User: What is the target, and where does the nanobody sit on it?

Expert: It is a bacterial protein from the Bacteroidota/Chlorobiota group, with an Activator of Hsp90 ATPase homologue 1/2-like C-terminal domain. The site is a largely aromatic pocket bordered by helices, strands and loops, and the nanobody reaches in with CDR3. Every structure and binding effect here comes from computer prediction, not experiment.

User: Here are the sequences, numbered sequentially rather than by an antibody scheme.

Target: MKESNFNFEKFTHAIYLNSLPEKVFEYIATASGISKWFIGNANYYYKDSNVRLGNDPARKGDSFLWKWLNKDLELKGMVLESEPGKEFTFTFSPVYKVSVKLFEEFGRTKLTLTQEYQVSSAKNDFNYINCCVSWVFFLTNLKSVIENNADLREKEIKDEMMINY

Starting nanobody: QVQLVESGGGLVQSGDSLRLSCTASGRLSRFAIVGWYRQAPGKRRELVADISSDGSTNYADSVKGRFTISRDNTKDTVYLQMNSLKPEDTAVYYCNAQGYQMFLEYWGKGTQVTVSS

Folding the sequences together gives this model.
Amino acid sequence: MKESNFNFEKFTHAIYLNSLPEKVFEYIATASGISKWFIGNANYYYKDSNVRLGNDPARKGDSFLWKWLNKDLELKGMVLESEPGKEFTFTFSPVYKVSVKLFEEFGRTKLTLTQEYQVSSAKNDFNYINCCVSWVFFLTNLKSVIENNADLREKEIKDEMMINY
Amino acid sequence: QVQLVESGGGLVQSGDSLRLSCTASGRLSRFAIVGWYRQAPGKRRELVADISSDGSTNYADSVKGRFTISRDNTKDTVYLQMNSLKPEDTAVYYCNAQGYQMFLEYWGKGTQVTVSS
Repeated sequence: MKESNFNFEKFTHAIYLNSLPEKVFEYIATASGISKWFIGNANYYYKDSNVRLGNDPARKGDSFLWKWLNKDLELKGMVLESEPGKEFTFTFSPVYKVSVKLFEEFGRTKLTLTQEYQVSSAKNDFNYINCCVSWVFFLTNLKSVIENNADLREKEIKDEMMINY
Repeated sequence: QVQLVESGGGLVQSGDSLRLSCTASGRLSRFAIVGWYRQAPGKRRELVADISSDGSTNYADSVKGRFTISRDNTKDTVYLQMNSLKPEDTAVYYCNAQGYQMFLEYWGKGTQVTVSS
């Protein structure tokens, strides 16, 4: 059987944002920034569990604890790369890596997000689809927050099939 | 918060069988996929088997024909029957459940399986 050229272990999204890369980076790489569009609360830790201030960008080697806004759920991980205005890369559960890259284009930012499923020899079409779709919502919310000061996340979970919380 | 609790791990000899269980503190049926991953020291975590809400199963090539995943929604439990165990199966085995909601995913704390030659 000839395999498809489509890679279910990796996807990339791109969006354009009406803000410069340095400002976009603050929304991605700080505890206060990422809480505005993606999670409910973030803490970043360095050296012996010291906590970064909410507006201080996380750095390579920091660990993090993210608490989701409307779910009783935590995610722990590590910052793998942090280059101000250019790149923020982190572990996303034990099996994913997510890389956010920023490029200035004519006073705007092109943001790319790549998620890689790092489980060898496994096919998991559900995980690919679920993560791919989930990032579409959150990147759209990022754009809404940056450009319109409007958080699209629903405050109450009413249905297991809802996508915006 | 849902908790996933694994049991059934242990030390066995090559060729032996083990049955792992993972019990959810909430309704197992609310999850789209429930399954097992394993991680050997110094290696990346890898999918072993999963089972979807409709009963469809998926197996890693390395375990096909030897392992069987099943579930009992009345007990909120998923099982991994591991037959013909090999030293290469030695790992911590983790239960995983993923819901339909955005990024709704739970992991158990893991259970050690050690297969001696």

Each round is compared with the working design, the best so far. What do R30T in CDR1 and L104F in CDR3 do?

Expert: The binder's Arg30 grazes target Glu160, and its Leu104 brushes Lys71 and Leu73. The variant is predicted to bind more weakly. It has no reliable pose, and neither swap can be singled out.

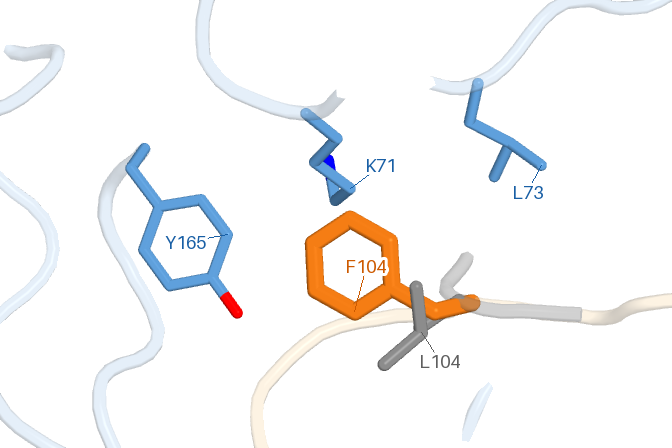
L104F overlaid on the earlier pose near target Lys71, Leu73 and Tyr165, with the old side chain gray, the new one orange and target residues blue. Dashes in these pictures mark polar contacts in a single prediction; only those that persist from model to model count as bonds in the text.

User: What about G99A with L104I, both in CDR3?

Expert: Gly99 lies lightly against target Phe126 and Asn130, and Leu104 against Lys71 and Leu73. Predicted binding is far weaker. No dependable pose emerges to show why.

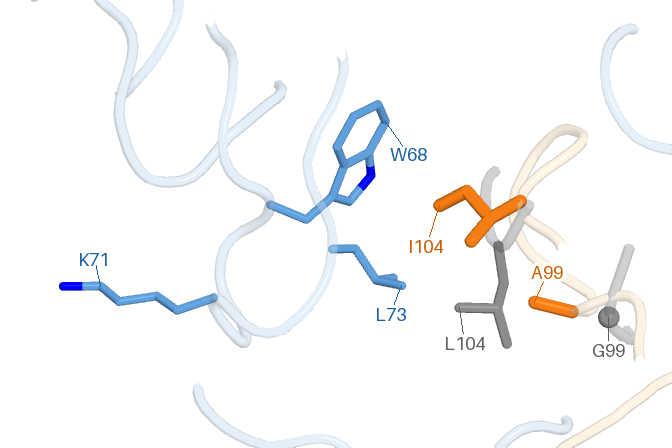
L104I and G99A, with target Trp68, Lys71 and Leu73.

User: And Y100D, also in CDR3?

Expert: Tyr100 rests on target Met161. With aspartate, the nanobody is predicted to bind much more weakly. Its placement is uncertain, but the swap plausibly costs a nonpolar contact and puts negative charge near target Glu160.

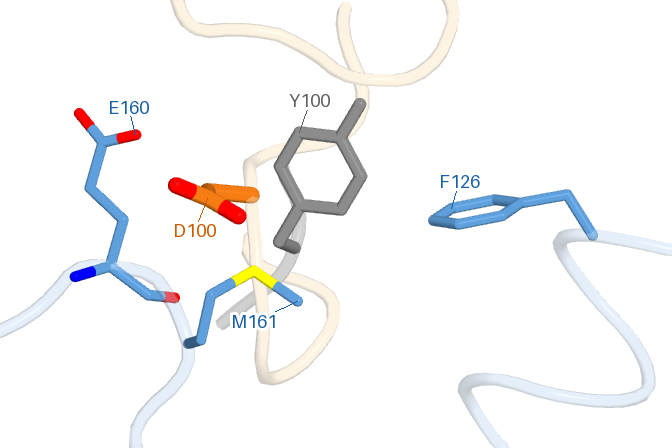
Y100D overlaid on the earlier pose, with target Phe126, Glu160 and Met161.

User: What does G99A do alone?

Expert: Gly99 only skims target Phe126 and Asn130. This variant is predicted to bind far more weakly, with no trustworthy pose, so G99A could account for the earlier pair's result. The loop may need glycine's backbone freedom or small size.

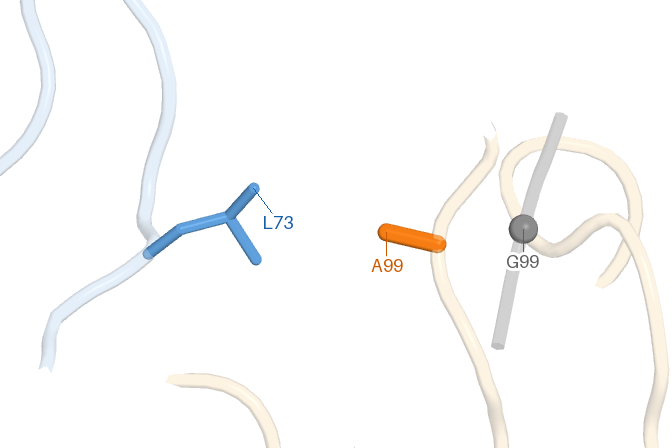
G99A, with target Leu73.

User: How does Q98H in CDR3 fare?

Expert: Gln98 leans on target Phe126 and hydrogen-bonds to Asn127. Predicted binding is about the same, so the starting sequence remains the working design. Histidine keeps both interactions, apparently doing glutamine's job, while binder Glu105 gains a hydrogen bond to target Ser93.

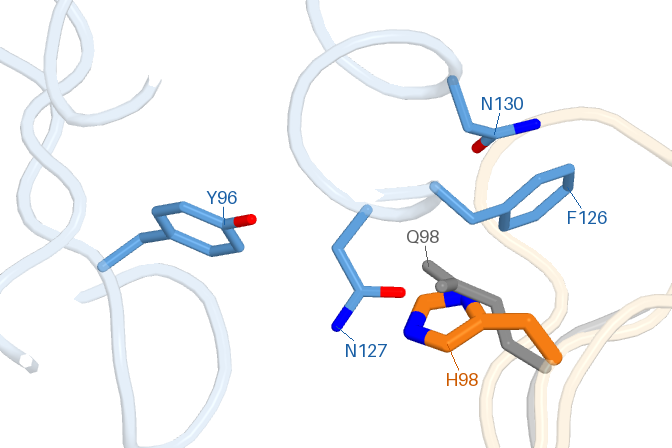
Q98H, with target Tyr96, Phe126, Asn127 and Asn130.

User: And Q101G, further along that loop?

Expert: Gln101 lies against target Glu160 and Tyr165. The variant is predicted to bind more tightly and becomes the working design. The backbones of Gly101 and Phe103 now hydrogen-bond to target Asn130, while binder Leu47 bonds to Tyr117 and Glu105 to Ser93. Glycine probably lets the loop settle where its main chain can reach the target.

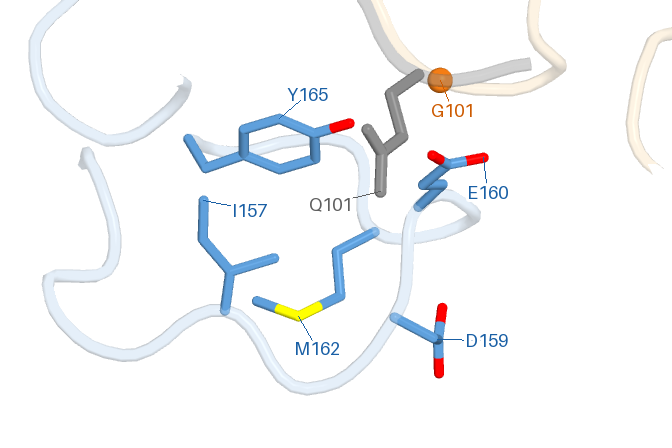
Q101G, with target Ile157, Asp159, Glu160, Met162 and Tyr165.

User: What happens with Y106F in CDR3?

Expert: Tyr106 sits against target Leu73. Predicted binding becomes much weaker, and the pose is unreliable. Only a hydroxyl is removed, and it has no identified partner on the target, so the contacts do not explain this.

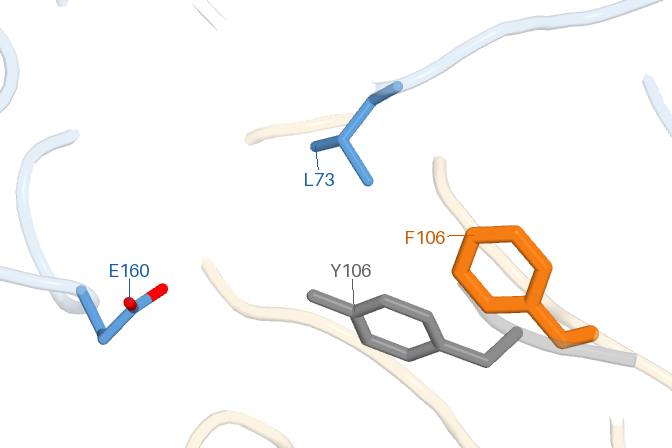
Y106F, with target Leu73 and Glu160.

User: What about Q98N?

Expert: In the working design, Gln98 touches target Phe126 and Asn127. Predicted binding hardly changes, and glutamine stays. Asparagine meets Phe126 and hydrogen-bonds to Asn127, suggesting that several neutral polar side chains suit this spot.

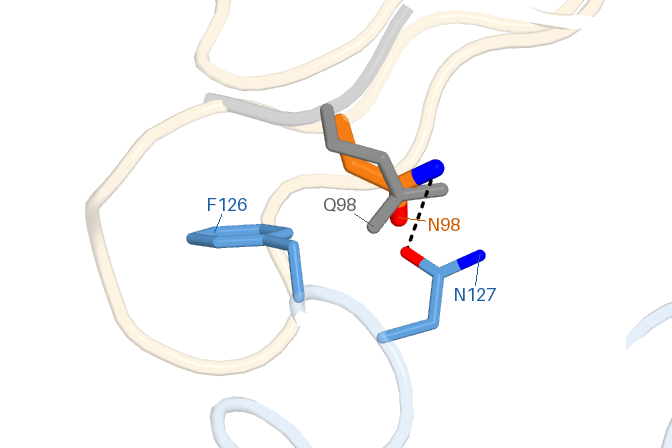
Q98N, with target Phe126 and Asn127.

User: And M102D in CDR3?

Expert: Met102 nestles against target Ser134, Phe137 and Ile163, and its backbone hydrogen-bonds to Lys71. The variant is predicted to bind far more weakly. There is no convincing pose, but a carboxylate is probably costly to bury on this largely nonpolar patch.

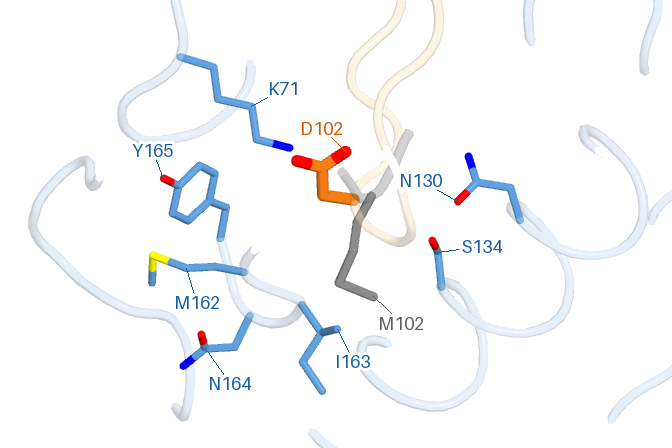
M102D, with target Lys71, Asn130, Ser134, Ile163 and Tyr165 among the residues drawn.

User: How do G101R and Y106F do together?

Expert: Gly101 bonds through its backbone to target Asn130, and Tyr106 contacts Leu73. The pair is predicted to bind more weakly. Arg101 spreads over target Met161, Met162 and Ile163 and makes a backbone bond to Tyr165, while Phe106 keeps Leu73. Both backbone bonds to Asn130 disappear, which may matter, though Y106F is unfavorable even alone.

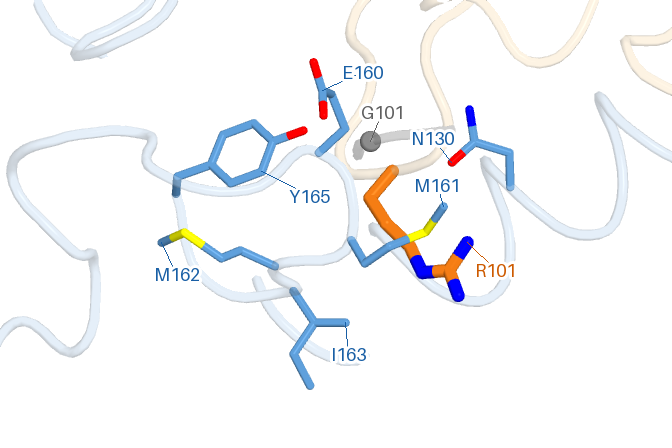
G101R, with target Asn130, Glu160, Met161, Met162, Ile163 and Tyr165.

User: What about I33Q in CDR1 with M102P?

Expert: Ile33 touches target Phe126, while Met102 meets Ser134, Phe137, Ile163 and, through its backbone, Lys71. This variant is predicted to bind more tightly, and both swaps enter the working design. Gln33 keeps Phe126 and hydrogen-bonds to target Asn124, as binder Asp50 now does too. Pro102 retains the Lys71 bond and lies against Ile163 and Tyr165. The new polar bonds or a stiffer loop could be responsible, but neither swap is tested alone.

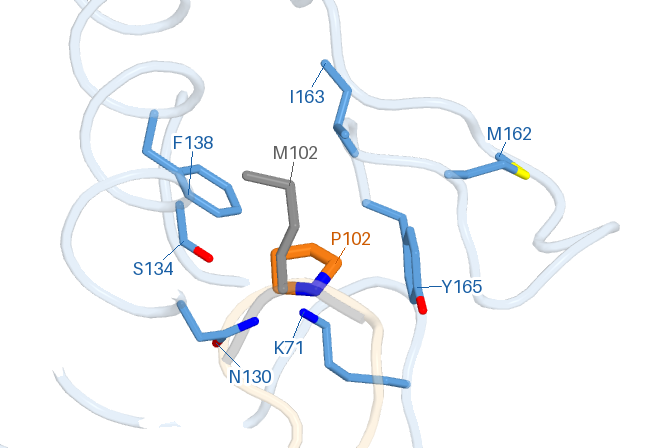
M102P, with target Lys71, Asn130, Ser134, Phe138, Met162, Ile163 and Tyr165.

User: And E105D in CDR3?

Expert: Glu105 hydrogen-bonds to target Ser93. Predicted binding is essentially unchanged, and glutamate stays. The shorter aspartate only grazes Leu73 and Ser93, so that bond seems dispensable.

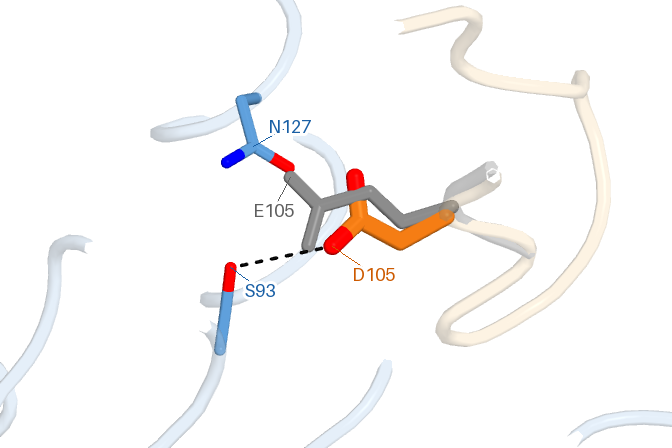
E105D, with target Ser93 and Asn127.

User: What does L104D do?

Expert: Leu104 now rests on target Lys71 and Tyr165. The variant is predicted to bind more weakly. Asp104 forms a salt bridge with Lys71, but the Tyr165 contact goes, as does binder Asp50's bond to Asn124. The charge pair apparently fails to repay the lost nonpolar packing.

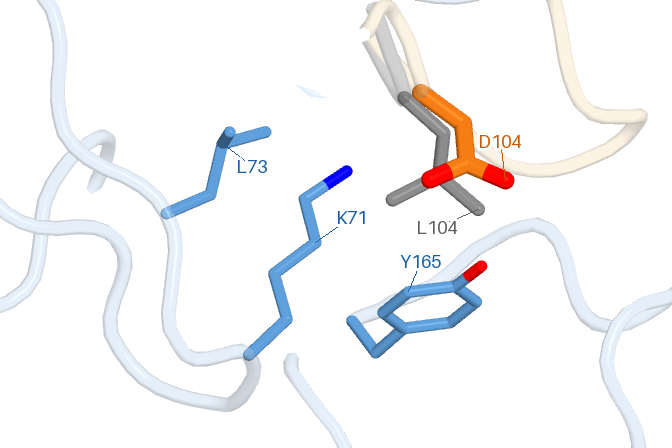
L104D, with target Lys71, Leu73 and Tyr165.

User: How about F103L in CDR3?

Expert: Phe103 sits in the target pocket formed by Phe38, Trp68, Phe92, Cys131, Ser134, Trp135 and Phe138, with a backbone bond to Asn130. With leucine, the nanobody is predicted to bind much more weakly. No pose is credible, but a smaller, nonaromatic side chain likely underfills this ring-lined cavity.

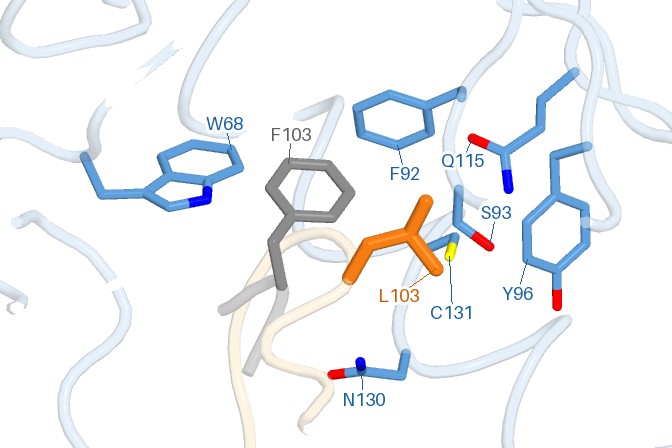
F103L, with target Trp68, Phe92, Asn130 and Cys131 among the residues drawn.

User: And G101V with Y106S?

Expert: Gly101's backbone bonds to target Asn130 and Glu160, and Tyr106 leans on Leu73. Predicted binding is far weaker. Val101 touches Glu160 and Tyr165 but makes neither bond, and Ser106 scarcely reaches Leu73. Either loss could contribute.

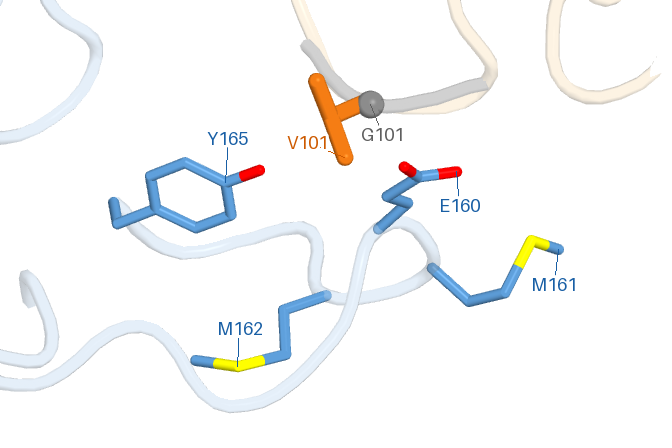
G101V, with target Glu160, Met161, Met162 and Tyr165.

User: What happens with P102W?

Expert: Pro102 contacts target Ile163 and Tyr165 and bonds to Lys71. The variant is predicted to bind much more weakly. Tryptophan keeps the Lys71 bond, hydrogen-bonds to Ile163's backbone and presses against Val133, Ser134, Phe138 and Ile163, but leaves Tyr165. These contacts do not explain the drop, though its bulk may strain the loop's fit.

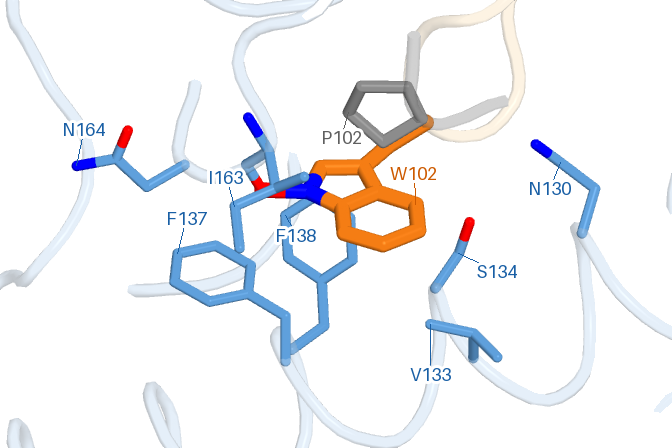
P102W, with target Val133, Ser134, Phe137, Phe138 and Ile163 among the residues drawn.

User: What about P102Y with E105K?

Expert: Pro102 meets target Lys71, Ile163 and Tyr165, and Glu105 bonds to Ser93. Here the nanobody is predicted to bind far more weakly and cannot be placed with confidence. A large ring at 102 may fit poorly, as tryptophan suggests, but the charge reversal could also contribute.

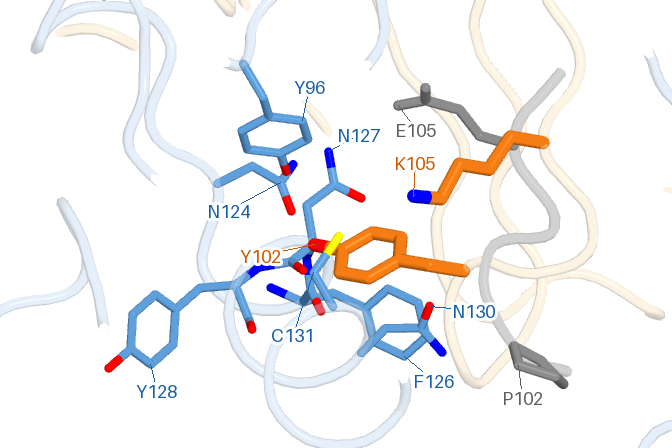
P102Y and E105K overlaid on the earlier pose, with target Tyr96, Phe126, Asn127 and Asn130 among the residues drawn.

User: And D50F in CDR2 with L104I?

Expert: Asp50 hydrogen-bonds to target Asn124, and Leu104 touches Lys71 and Tyr165. Predicted binding stays about level, so neither swap is kept. Phe50 lies against Asn124 without the bond, while Ile104 keeps leucine's partners and adds Leu73. Both positions may be tolerant, or the effects may cancel.

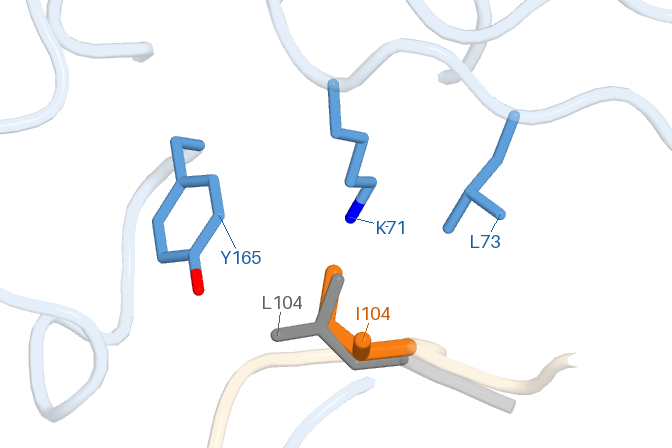
L104I, with target Lys71, Leu73 and Tyr165.

User: Which design is best overall?

Expert: The one carrying I33Q, Q101G and M102P. It is predicted to bind far more tightly than the starting nanobody, and its modelled interface is confident.

Final sequence: QVQLVESGGGLVQSGDSLRLSCTASGRLSRFAQVGWYRQAPGKRRELVADISSDGSTNYADSVKGRFTISRDNTKDTVYLQMNSLKPEDTAVYYCNAQGYGPFLEYWGKGTQVTVSS

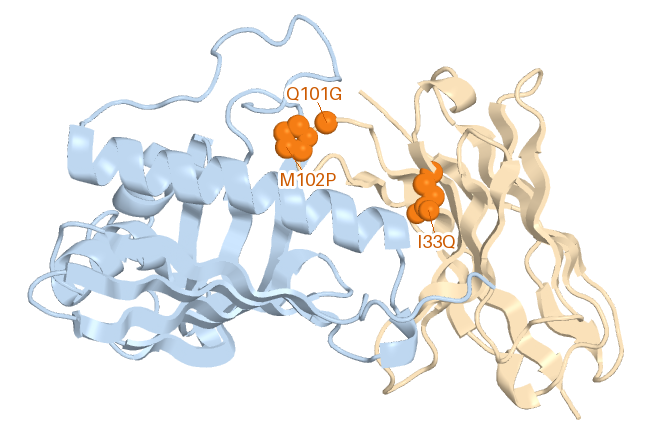
The final complex, with the target pale blue, the binder pale orange and side chains that differ from the start as orange spheres.

User: So what does this target want from a binder?

Expert: The predictions favor a CDR3 that seats Phe103 in the aromatic pocket. Around it they favor glycine at 99, glycine at 101 with its backbone bonded to target Asn130 and Glu160, and proline or methionine at 102 beside Ile163. They also favor Tyr100 on target Met161, Tyr106 on Leu73, and leucine or perhaps isoleucine at 104 against Lys71 and Tyr165.

Position 98 accepts glutamine, histidine or asparagine, and 105 accepts either acid. Outside CDR3, Gln33 suits target Asn124 and Phe126, though its benefit is seen only alongside Pro102. Framework residues Tyr37, Arg44, Arg45, Leu47 and Trp107 meet the target around Pro94, Val95, Gln118 and Ala122, but none is varied.

The predictions disfavor aspartate at 100, 102 or 104, large rings at 102, side chains at 99 or 101, and replacing Phe103 with leucine or Tyr106 with phenylalanine. An added salt bridge or broader contact does not appear to make up for a poorer fit of this loop.